A tryptophan on one of the target's strands anchors this binding site, with arginines on nearby strands and a stretch of loops alongside. The target is a bacterial DUF3237 domain-containing protein, and the binder is a nanobody. All structures and binding effects here are computed, and none has been measured in a laboratory.

Target sequence: MRDGIYRLRFQSPLGWGTGVLHIQGGRVWGGDGGFYYTGTQGHEGNRVTLEVRTYRHSQGRGLQTIFGQDEVHVRLIGTPDGDRIMCEGTADEVPGAQFIVELTWLTD

Starting nanobody: QVQLVESGGGLVQPGGRLRLSCAASGFTISSNVMQWYRQSPGTERELVAAIFGDDDETDYGDSVKGRFTISRDNAKTTVYLEMNSLKPEDTATYYCSAAIDSYLYWGRGTQVTVSS

In silico complex, binder last:
Amino acid sequence: MRDGIYRLRFQSPLGWGTGVLHIQGGRVWGGDGGFYYTGTQGHEGNRVTLEVRTYRHSQGRGLQTIFGQDEVHVRLIGTPDGDRIMCEGTADEVPGAQFIVELTWLTD
Amino acid sequence: QVQLVESGGGLVQPGGRLRLSCAASGFTISSNVMQWYRQSPGTERELVAAIFGDDDETDYGDSVKGRFTISRDNAKTTVYLEMNSLKPEDTATYYCSAAIDSYLYWGRGTQVTVSS
Repeated sequence: MRDGIYRLRFQSPLGWGTGVLHIQGGRVWGGDGGFYYTGTQGHEGNRVTLEVRTYRHSQGRGLQTIFGQDEVHVRLIGTPDGDRIMCEGTADEVPGAQFIVELTWLTD
Repeated sequence: QVQLVESGGGLVQPGGRLRLSCAASGFTISSNVMQWYRQSPGTERELVAAIFGDDDETDYGDSVKGRFTISRDNAKTTVYLEMNSLKPEDTATYYCSAAIDSYLYWGRGTQVTVSS
């Protein structure tokens, strides 16, 4: 997976959301105005893997979140296609929920 | 303050068409995901359509694909749902939604009823 800054689009059963990721040296950082993300990036054969945790950093108490909870641990696998990677996976805290993640490489 | 106000619902015959509008204020619609959901009595809300940020890519629920079109007018801060070939199964309350910083905001909804 190419290092750099990625546009993040993610879907849960509750809807689509957006954010930004920075991936460098197998590490992941990112966020949006309400949450930040940390994690690791790896490989499974020709596919890329992501293991990401989300944390609230701004108020929004009482509002529904795309994640369904304030803090989730998401596990993703995807296949690169040019600058775009479509991933799918699950969150440990929301059993049975399918997450879809689109990453688009923007810059190094 | 985020506000979403839907309009354009009503009673229509099968095969008919409607255009829903969602007037948005308190945030930039071109920078956020704008969505339409619907809910029938006794069911959970389901995603109908979404339109993404500044590239205008769209996503549709399987049951409406090819019949409904989401669009927006950034100058009017308004999101639209064009509904064509309406079926009785499309009868529901339609909600406009915005996803801002992973938080979901909802309008009050507009009723669409498809019956003869």

Residues are numbered sequentially along each chain, not by an antibody scheme. The binder's CDR1 and CDR2 loops gather around target Trp16, while its CDR3 lies against the target's loops.

Q: I'm worried D55Y might wreck binding. Should I be?

A: Yes, binding is predicted to worsen sharply. Binder Asp55, in CDR2, forms salt bridges with target Arg7 and Arg9. The variant has no reliable modelled pose, but a neutral tyrosine cannot supply that charge pairing, which probably explains the loss.

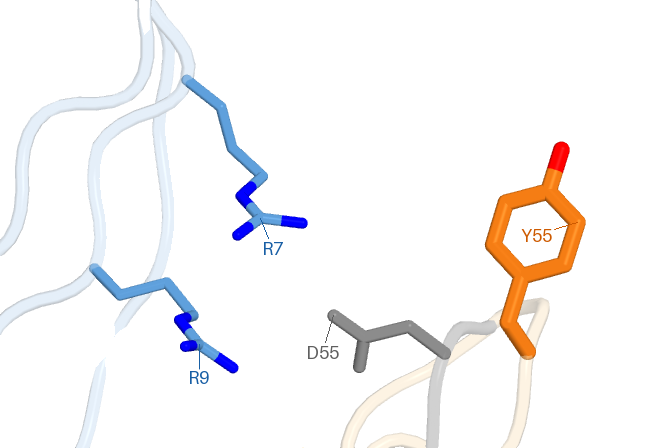
D55Y beside target Arg7 and Arg9, with the old side chain gray, the new one orange and target residues blue. These views use one predicted model apiece and draw its polar contacts as dashes; the discussion ignores those that don't recur across predictions.

Q: Does the Y105L variant hold on to the target more tightly?

A: Seemingly not; its predicted grip loosens. Binder Tyr105, in CDR3, rests against target Leu63. Leucine's placement is uncertain, but a flat ring may cover that surface better than a branched chain.

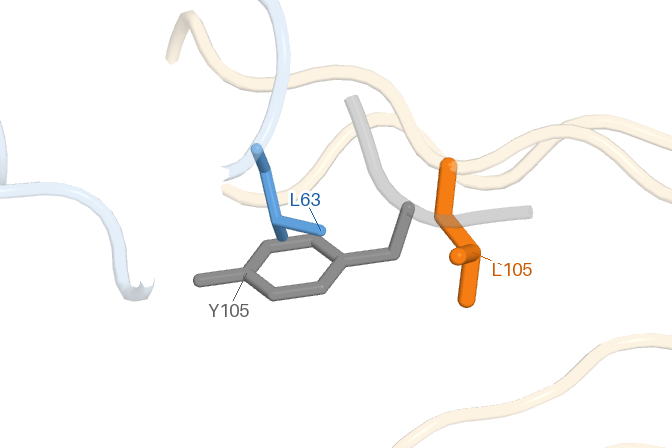
Y105L beside target Leu63.

Q: What's F52Y likely to do to binding?

A: Likely diminish it greatly, by prediction. Binder Phe52, in CDR2, lies against target Arg9 and Trp16. Tyrosine adds only a hydroxyl, yet no dependable pose emerges, suggesting little tolerance for extra length or polarity.

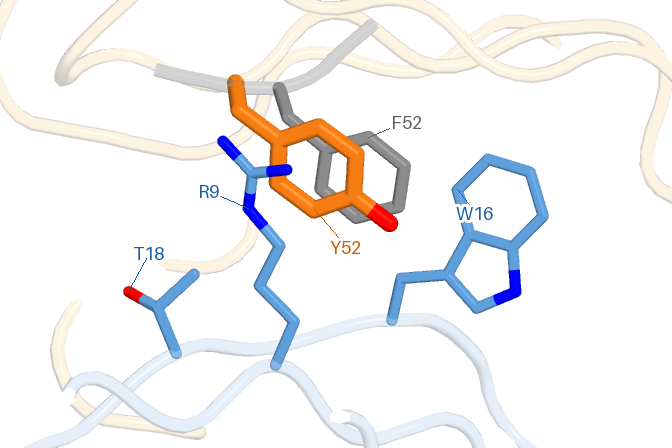
F52Y among target Arg9, Trp16 and Thr18.

Q: Should I worry that F52N might spoil binding?

A: Yes, predicted binding falls steeply. Small, polar asparagine presumably cannot replace the broad face that phenylalanine offers target Arg9 and Trp16, though its own position is unresolved.

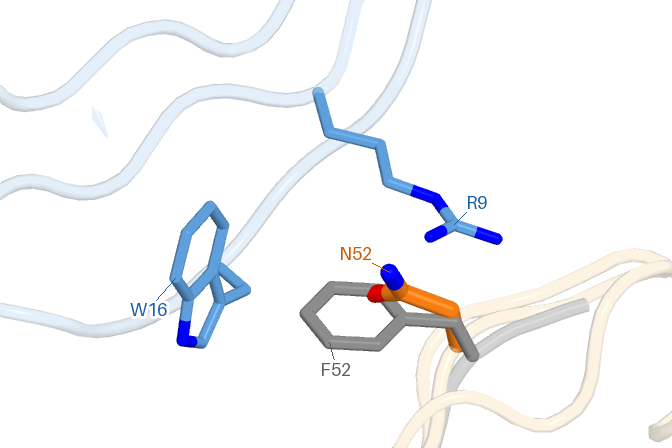
F52N laid onto the earlier design's pose, with target Arg9 and Trp16.

Q: Does D101E give a tighter hold?

A: Seemingly not; the modelled hold weakens. Binder Asp101, in CDR3, touches target Gly33 and hydrogen-bonds to its backbone, close to the like charge of target Asp32. Glutamate keeps that charge and adds length, perhaps fitting less well; its contacts are uncertain.

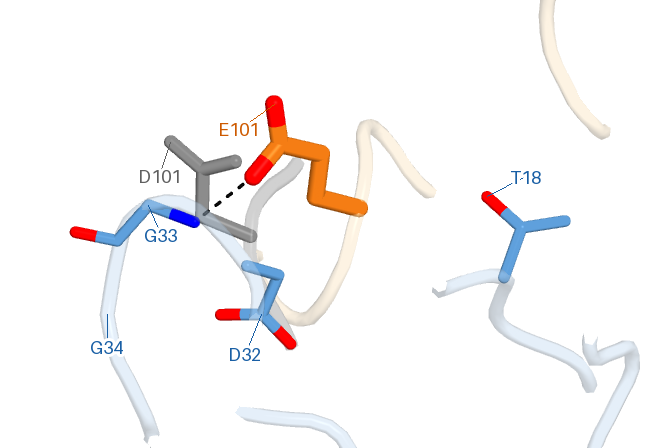
D101E near target Asp32, Gly33 and Gly34.

Q: What is S102R likely to do?

A: It is expected to diminish binding severely. Binder Ser102, in CDR3, hydrogen-bonds to target Asp32, nestles against target Phe35 and Phe67, and pairs backbones with target Ile66. Arginine finds no convincing placement and is probably too large here.

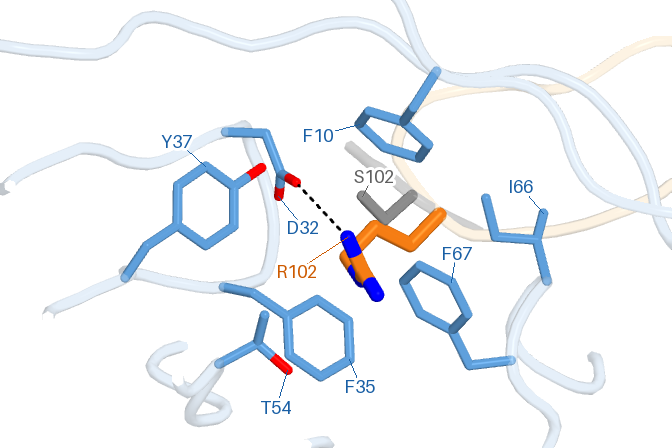
S102R among target Asp32, Phe35, Ile66 and Phe67.

Q: I'm worried V33P might hurt binding. Should I be?

A: Yes, binding is predicted to worsen. Binder Val33, in CDR1, leans on target Trp16. Proline might alter that nonpolar contact or strain the backbone, but the pose is too uncertain to tell.

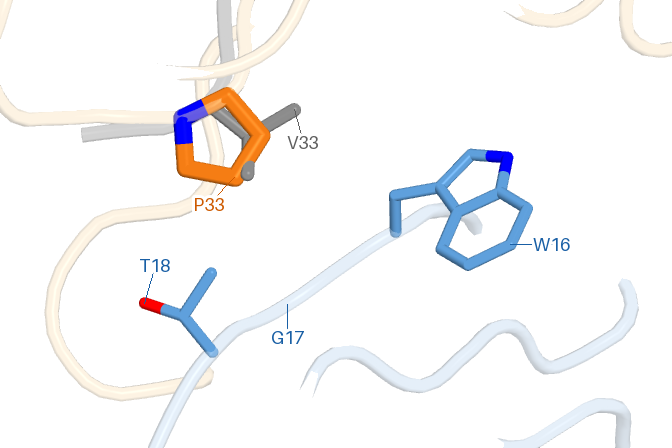
V33P beside target Trp16, Gly17 and Thr18.

Q: Does the variant with Q35L and L104I hold on more tightly?

A: Seemingly not; its computed grip is far looser. Binder Gln35, in CDR1, touches target Gly15 and hydrogen-bonds to the backbone of target Trp16, a bond leucine's side chain cannot make. Binder Leu104, in CDR3, fits against target Leu14, Gln64, Thr65 and Ile66, where isoleucine's different branching may matter. With no clear pose, either mutation could be responsible.

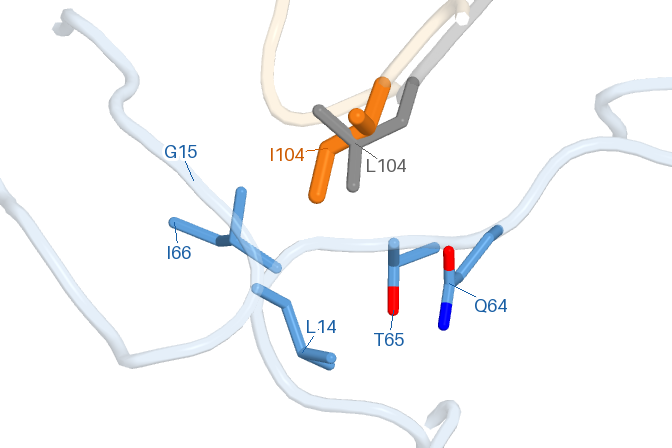
L104I among target Leu14, Gln64, Thr65 and Ile66.

Q: What's D101R likely to do to binding?

A: Likely diminish it, according to the prediction. A positive charge near target Asp32 looks attractive, yet no settled pose results. Since glutamate also loses ground, length may matter more than charge here.

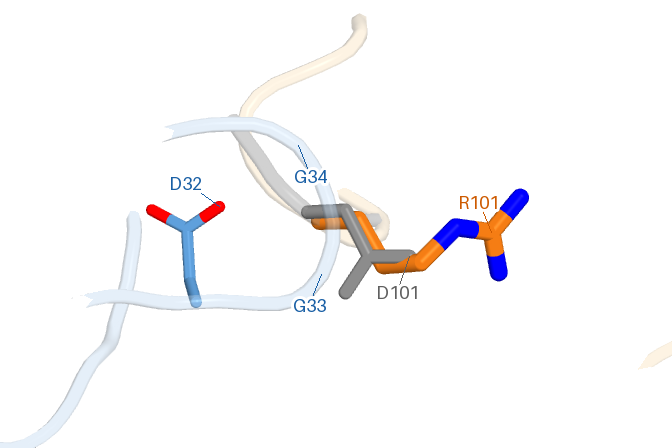
D101R near target Asp32, Gly33 and Gly34.

Q: Is L104R cause for worry?

A: Yes, binding is predicted to be far weaker. Arginine's contacts are unresolved, but it probably brings charge onto the greasy patch that leucine covers at target Leu14 and Ile66.

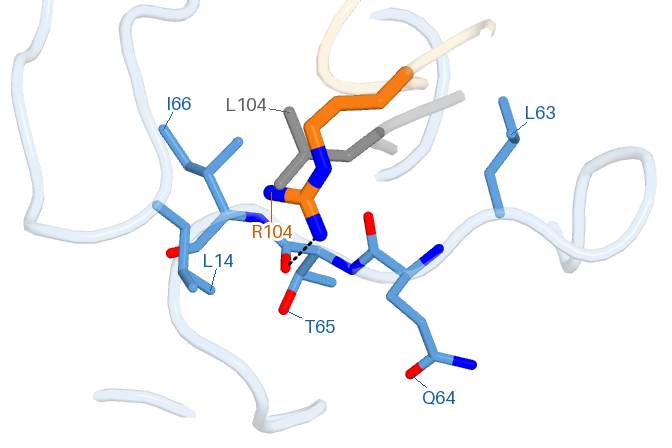
L104R beside target Leu14 and Leu63 through Ile66.

Q: Does the G53P variant hold on more tightly?

A: Seemingly yes; predicted binding improves, and the mutation is carried forward. Binder Gly53, in CDR2, has no steady target contact, and proline only grazes target Arg9 and Thr18. Those contacts hardly explain the gain; proline may instead stiffen the loop in a useful shape.

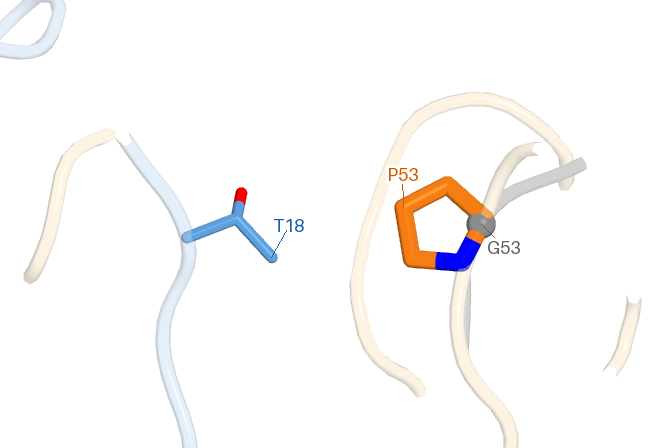
G53P beside target Thr18.

Q: What are E57Q and D101E likely to do together?

A: Likely leave predicted binding far below the best design so far. Binder Glu57, in CDR2, forms salt bridges with target Arg9 and Arg84, despite the nearby negative charge of target Glu102. Glutamine gives up that pairing. However, D101E was already unfavorable alone, and this variant has no trustworthy pose, so the loss cannot be apportioned.

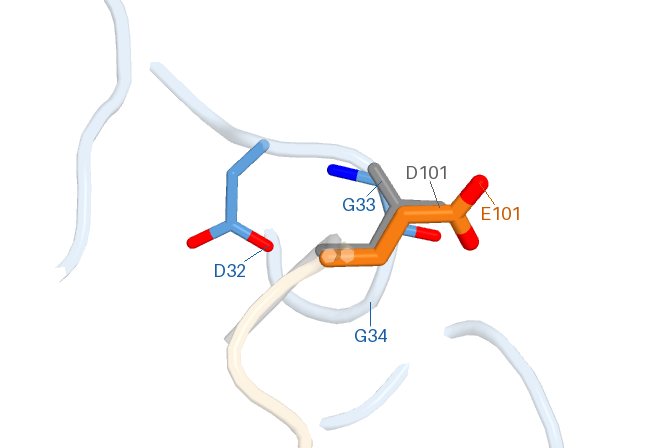
D101E beside target Asp32, Gly33 and Gly34.

Q: I'm worried A99Y with D101G might wreck binding. Should I be?

A: Yes, a large drop is predicted. Binder Ala99, in CDR3, just brushes target Trp16, Gly17 and Ile66. Tyrosine may crowd that space, while glycine removes the side chain beside target Gly33. The variant cannot be placed reliably, and neither effect is isolated.

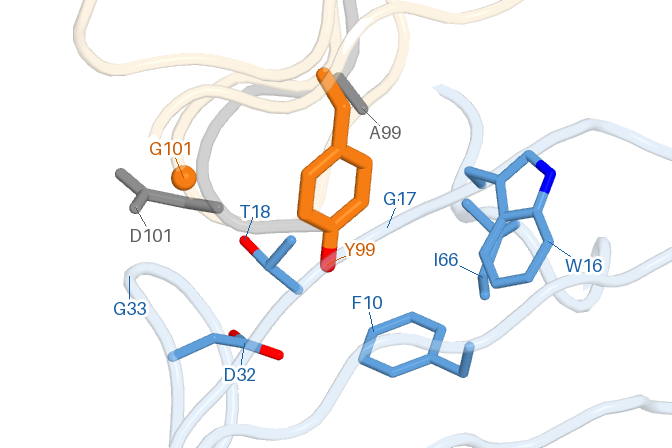
A99Y and D101G among target Trp16, Gly17, Asp32, Gly33 and Ile66.

Q: Does S102G tighten the hold?

A: Seemingly not; the modelled grip loosens. Glycine keeps the backbone bond to target Ile66 but loses the hydrogen bond to target Asp32 and the packing against target Phe35 and Phe67. Nearby, binder Asp101 shifts its bonding from target Gly33 to Gly34. Serine seems to fill a niche that glycine leaves empty and arginine overfills.

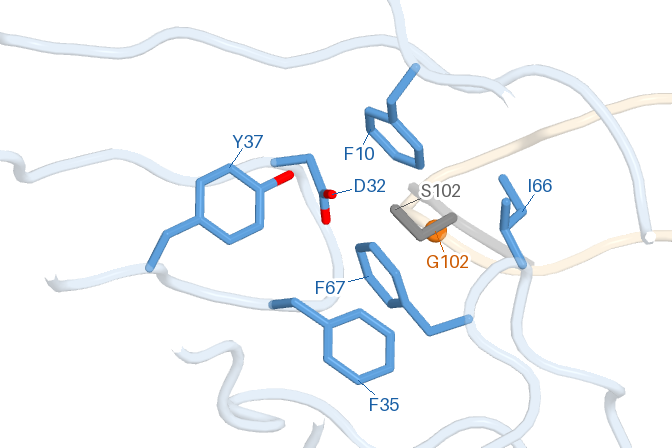
S102G among target Asp32, Phe35, Ile66 and Phe67.

Q: What's Y103V likely to do to binding?

A: Likely weaken it, as modelled. Binder Tyr103, in CDR3, contacts target Phe35, Arg56, Gly60, Leu63 and Thr65, and hydrogen-bonds to target Arg56 and the backbone of target Ser58. Valine retains only the Leu63 contact, apparently lacking both the reach and the polar group.

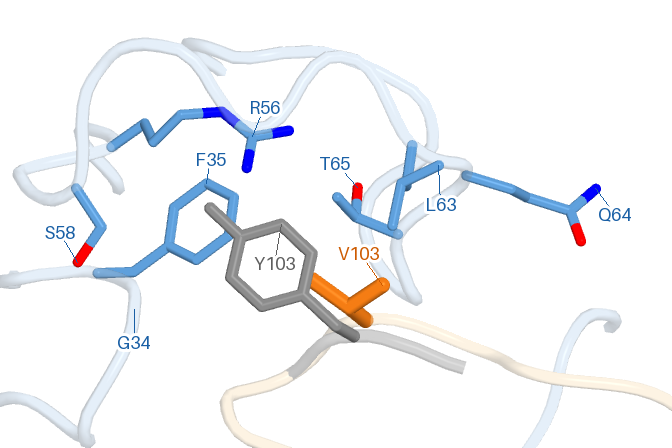
Y103V among target Phe35, Arg56, Ser58, Leu63 and Thr65.

Q: Should I worry about combining S102G and Y103F?

A: Yes, computed binding is much worse. S102G is costly alone, and phenylalanine lacks the hydroxyl that tyrosine can offer target Arg56 and Ser58. The losses may compound, though no firm pose confirms this.

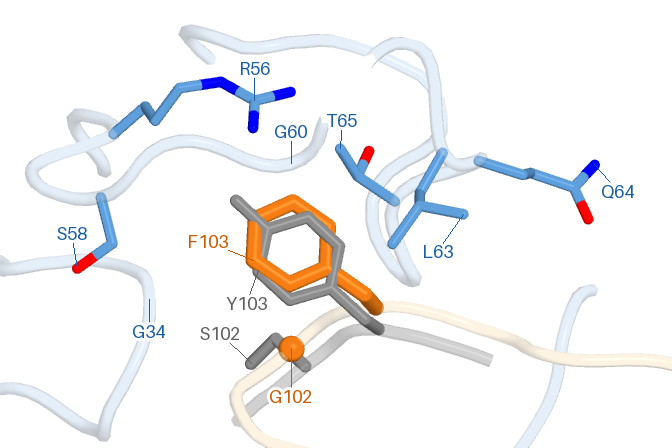
Y103F and S102G near target Arg56, Ser58, Leu63 and Thr65.

Q: Does the variant with Y103H and Y105H hold on more tightly?

A: Seemingly yes; predicted binding improves, and both mutations join G53P in the best design so far. Binder His103 keeps the hydrogen bond to target Arg56 and most of the packing, though it loses target Phe35 and Ser58. Binder His105 still rests on target Leu63. Elsewhere, binder Ser102 gains packing on target Ile66, while binder Asp101 loses both its bond to target Gly33 and its close approach to target Asp32. Smaller polar rings may let CDR3 settle with less repulsion, but neither mutation can take the credit alone.

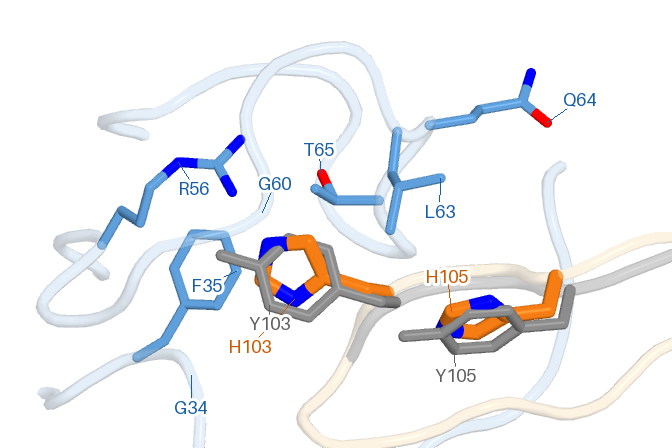
Y103H and Y105H near target Arg56, Gly60, Leu63 and Thr65.

Q: What are V33L and L104F likely to do to binding?

A: Likely diminish it heavily, the prediction says. Binder Val33 meets target Trp16, and binder Leu104 meets target Leu14, Gln64 and Ile66. Both replacements stay nonpolar but add bulk, so either may overfill a close fit; the new arrangement is unclear.

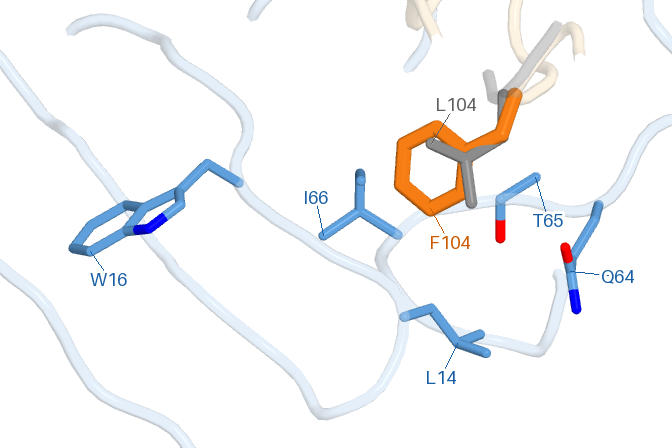
L104F laid onto the earlier design's pose, with target Leu14, Trp16, Gln64 and Ile66.

Q: I'm worried A99N might wreck binding. Should I be?

A: No, it is predicted to enhance binding greatly, and it is kept. Where alanine only skims target Trp16 and Ile66, asparagine hydrogen-bonds to the Trp16 backbone. Binder framework residue Leu47 also gains contact with target Gln11, Gly15 and Trp16, although binder Leu104 loses its packing on target Gln64. A compact amide seems able to reach the strand without crowding it.

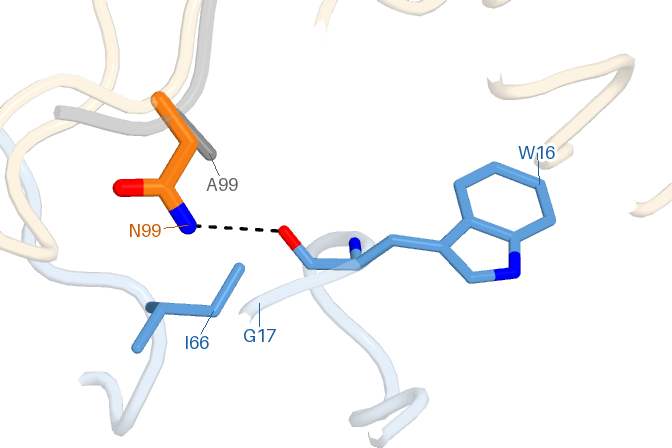
A99N beside target Trp16, Gly17 and Ile66.

The best design overall carries G53P, A99N, Y103H and Y105H. Its interface is modelled with confidence, and its predicted binding is far better than that of the starting nanobody.

Final sequence: QVQLVESGGGLVQPGGRLRLSCAASGFTISSNVMQWYRQSPGTERELVAAIFPDDDETDYGDSVKGRFTISRDNAKTTVYLEMNSLKPEDTATYYCSANIDSHLHWGRGTQVTVSS

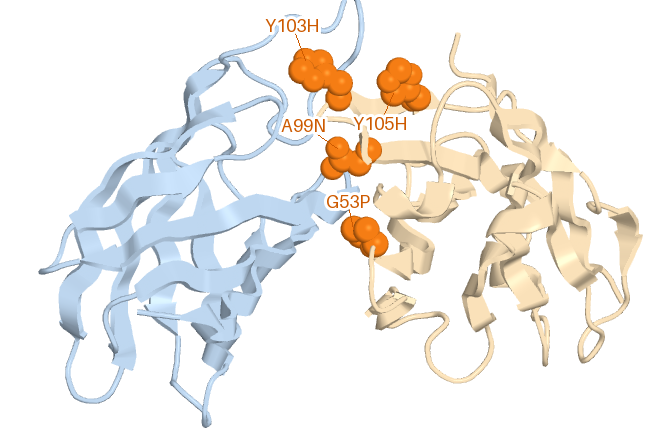
The whole final complex, with the target pale blue, the binder pale orange and the mutated side chains as orange spheres.

The predictions favor a binder that surrounds target Trp16, with Val33 and Phe52 packing against it and the amides of Gln35 and Asn99 bonding to its backbone. In the binder's CDR2, they favor acidic Asp55 and Glu57 facing the target's arginines, with a rigid proline at position 53. In its CDR3, they favor short Asp101, small polar Ser102, leucine at 104 and rings at 103 and 105, with the histidine pair faring best.

They disfavor removing the binder's CDR2 charges, adding polarity at 52, lengthening 101, enlarging or removing the side chain at 102, putting charge at 104, or trading the rings at 103 and 105 for branched nonpolar side chains.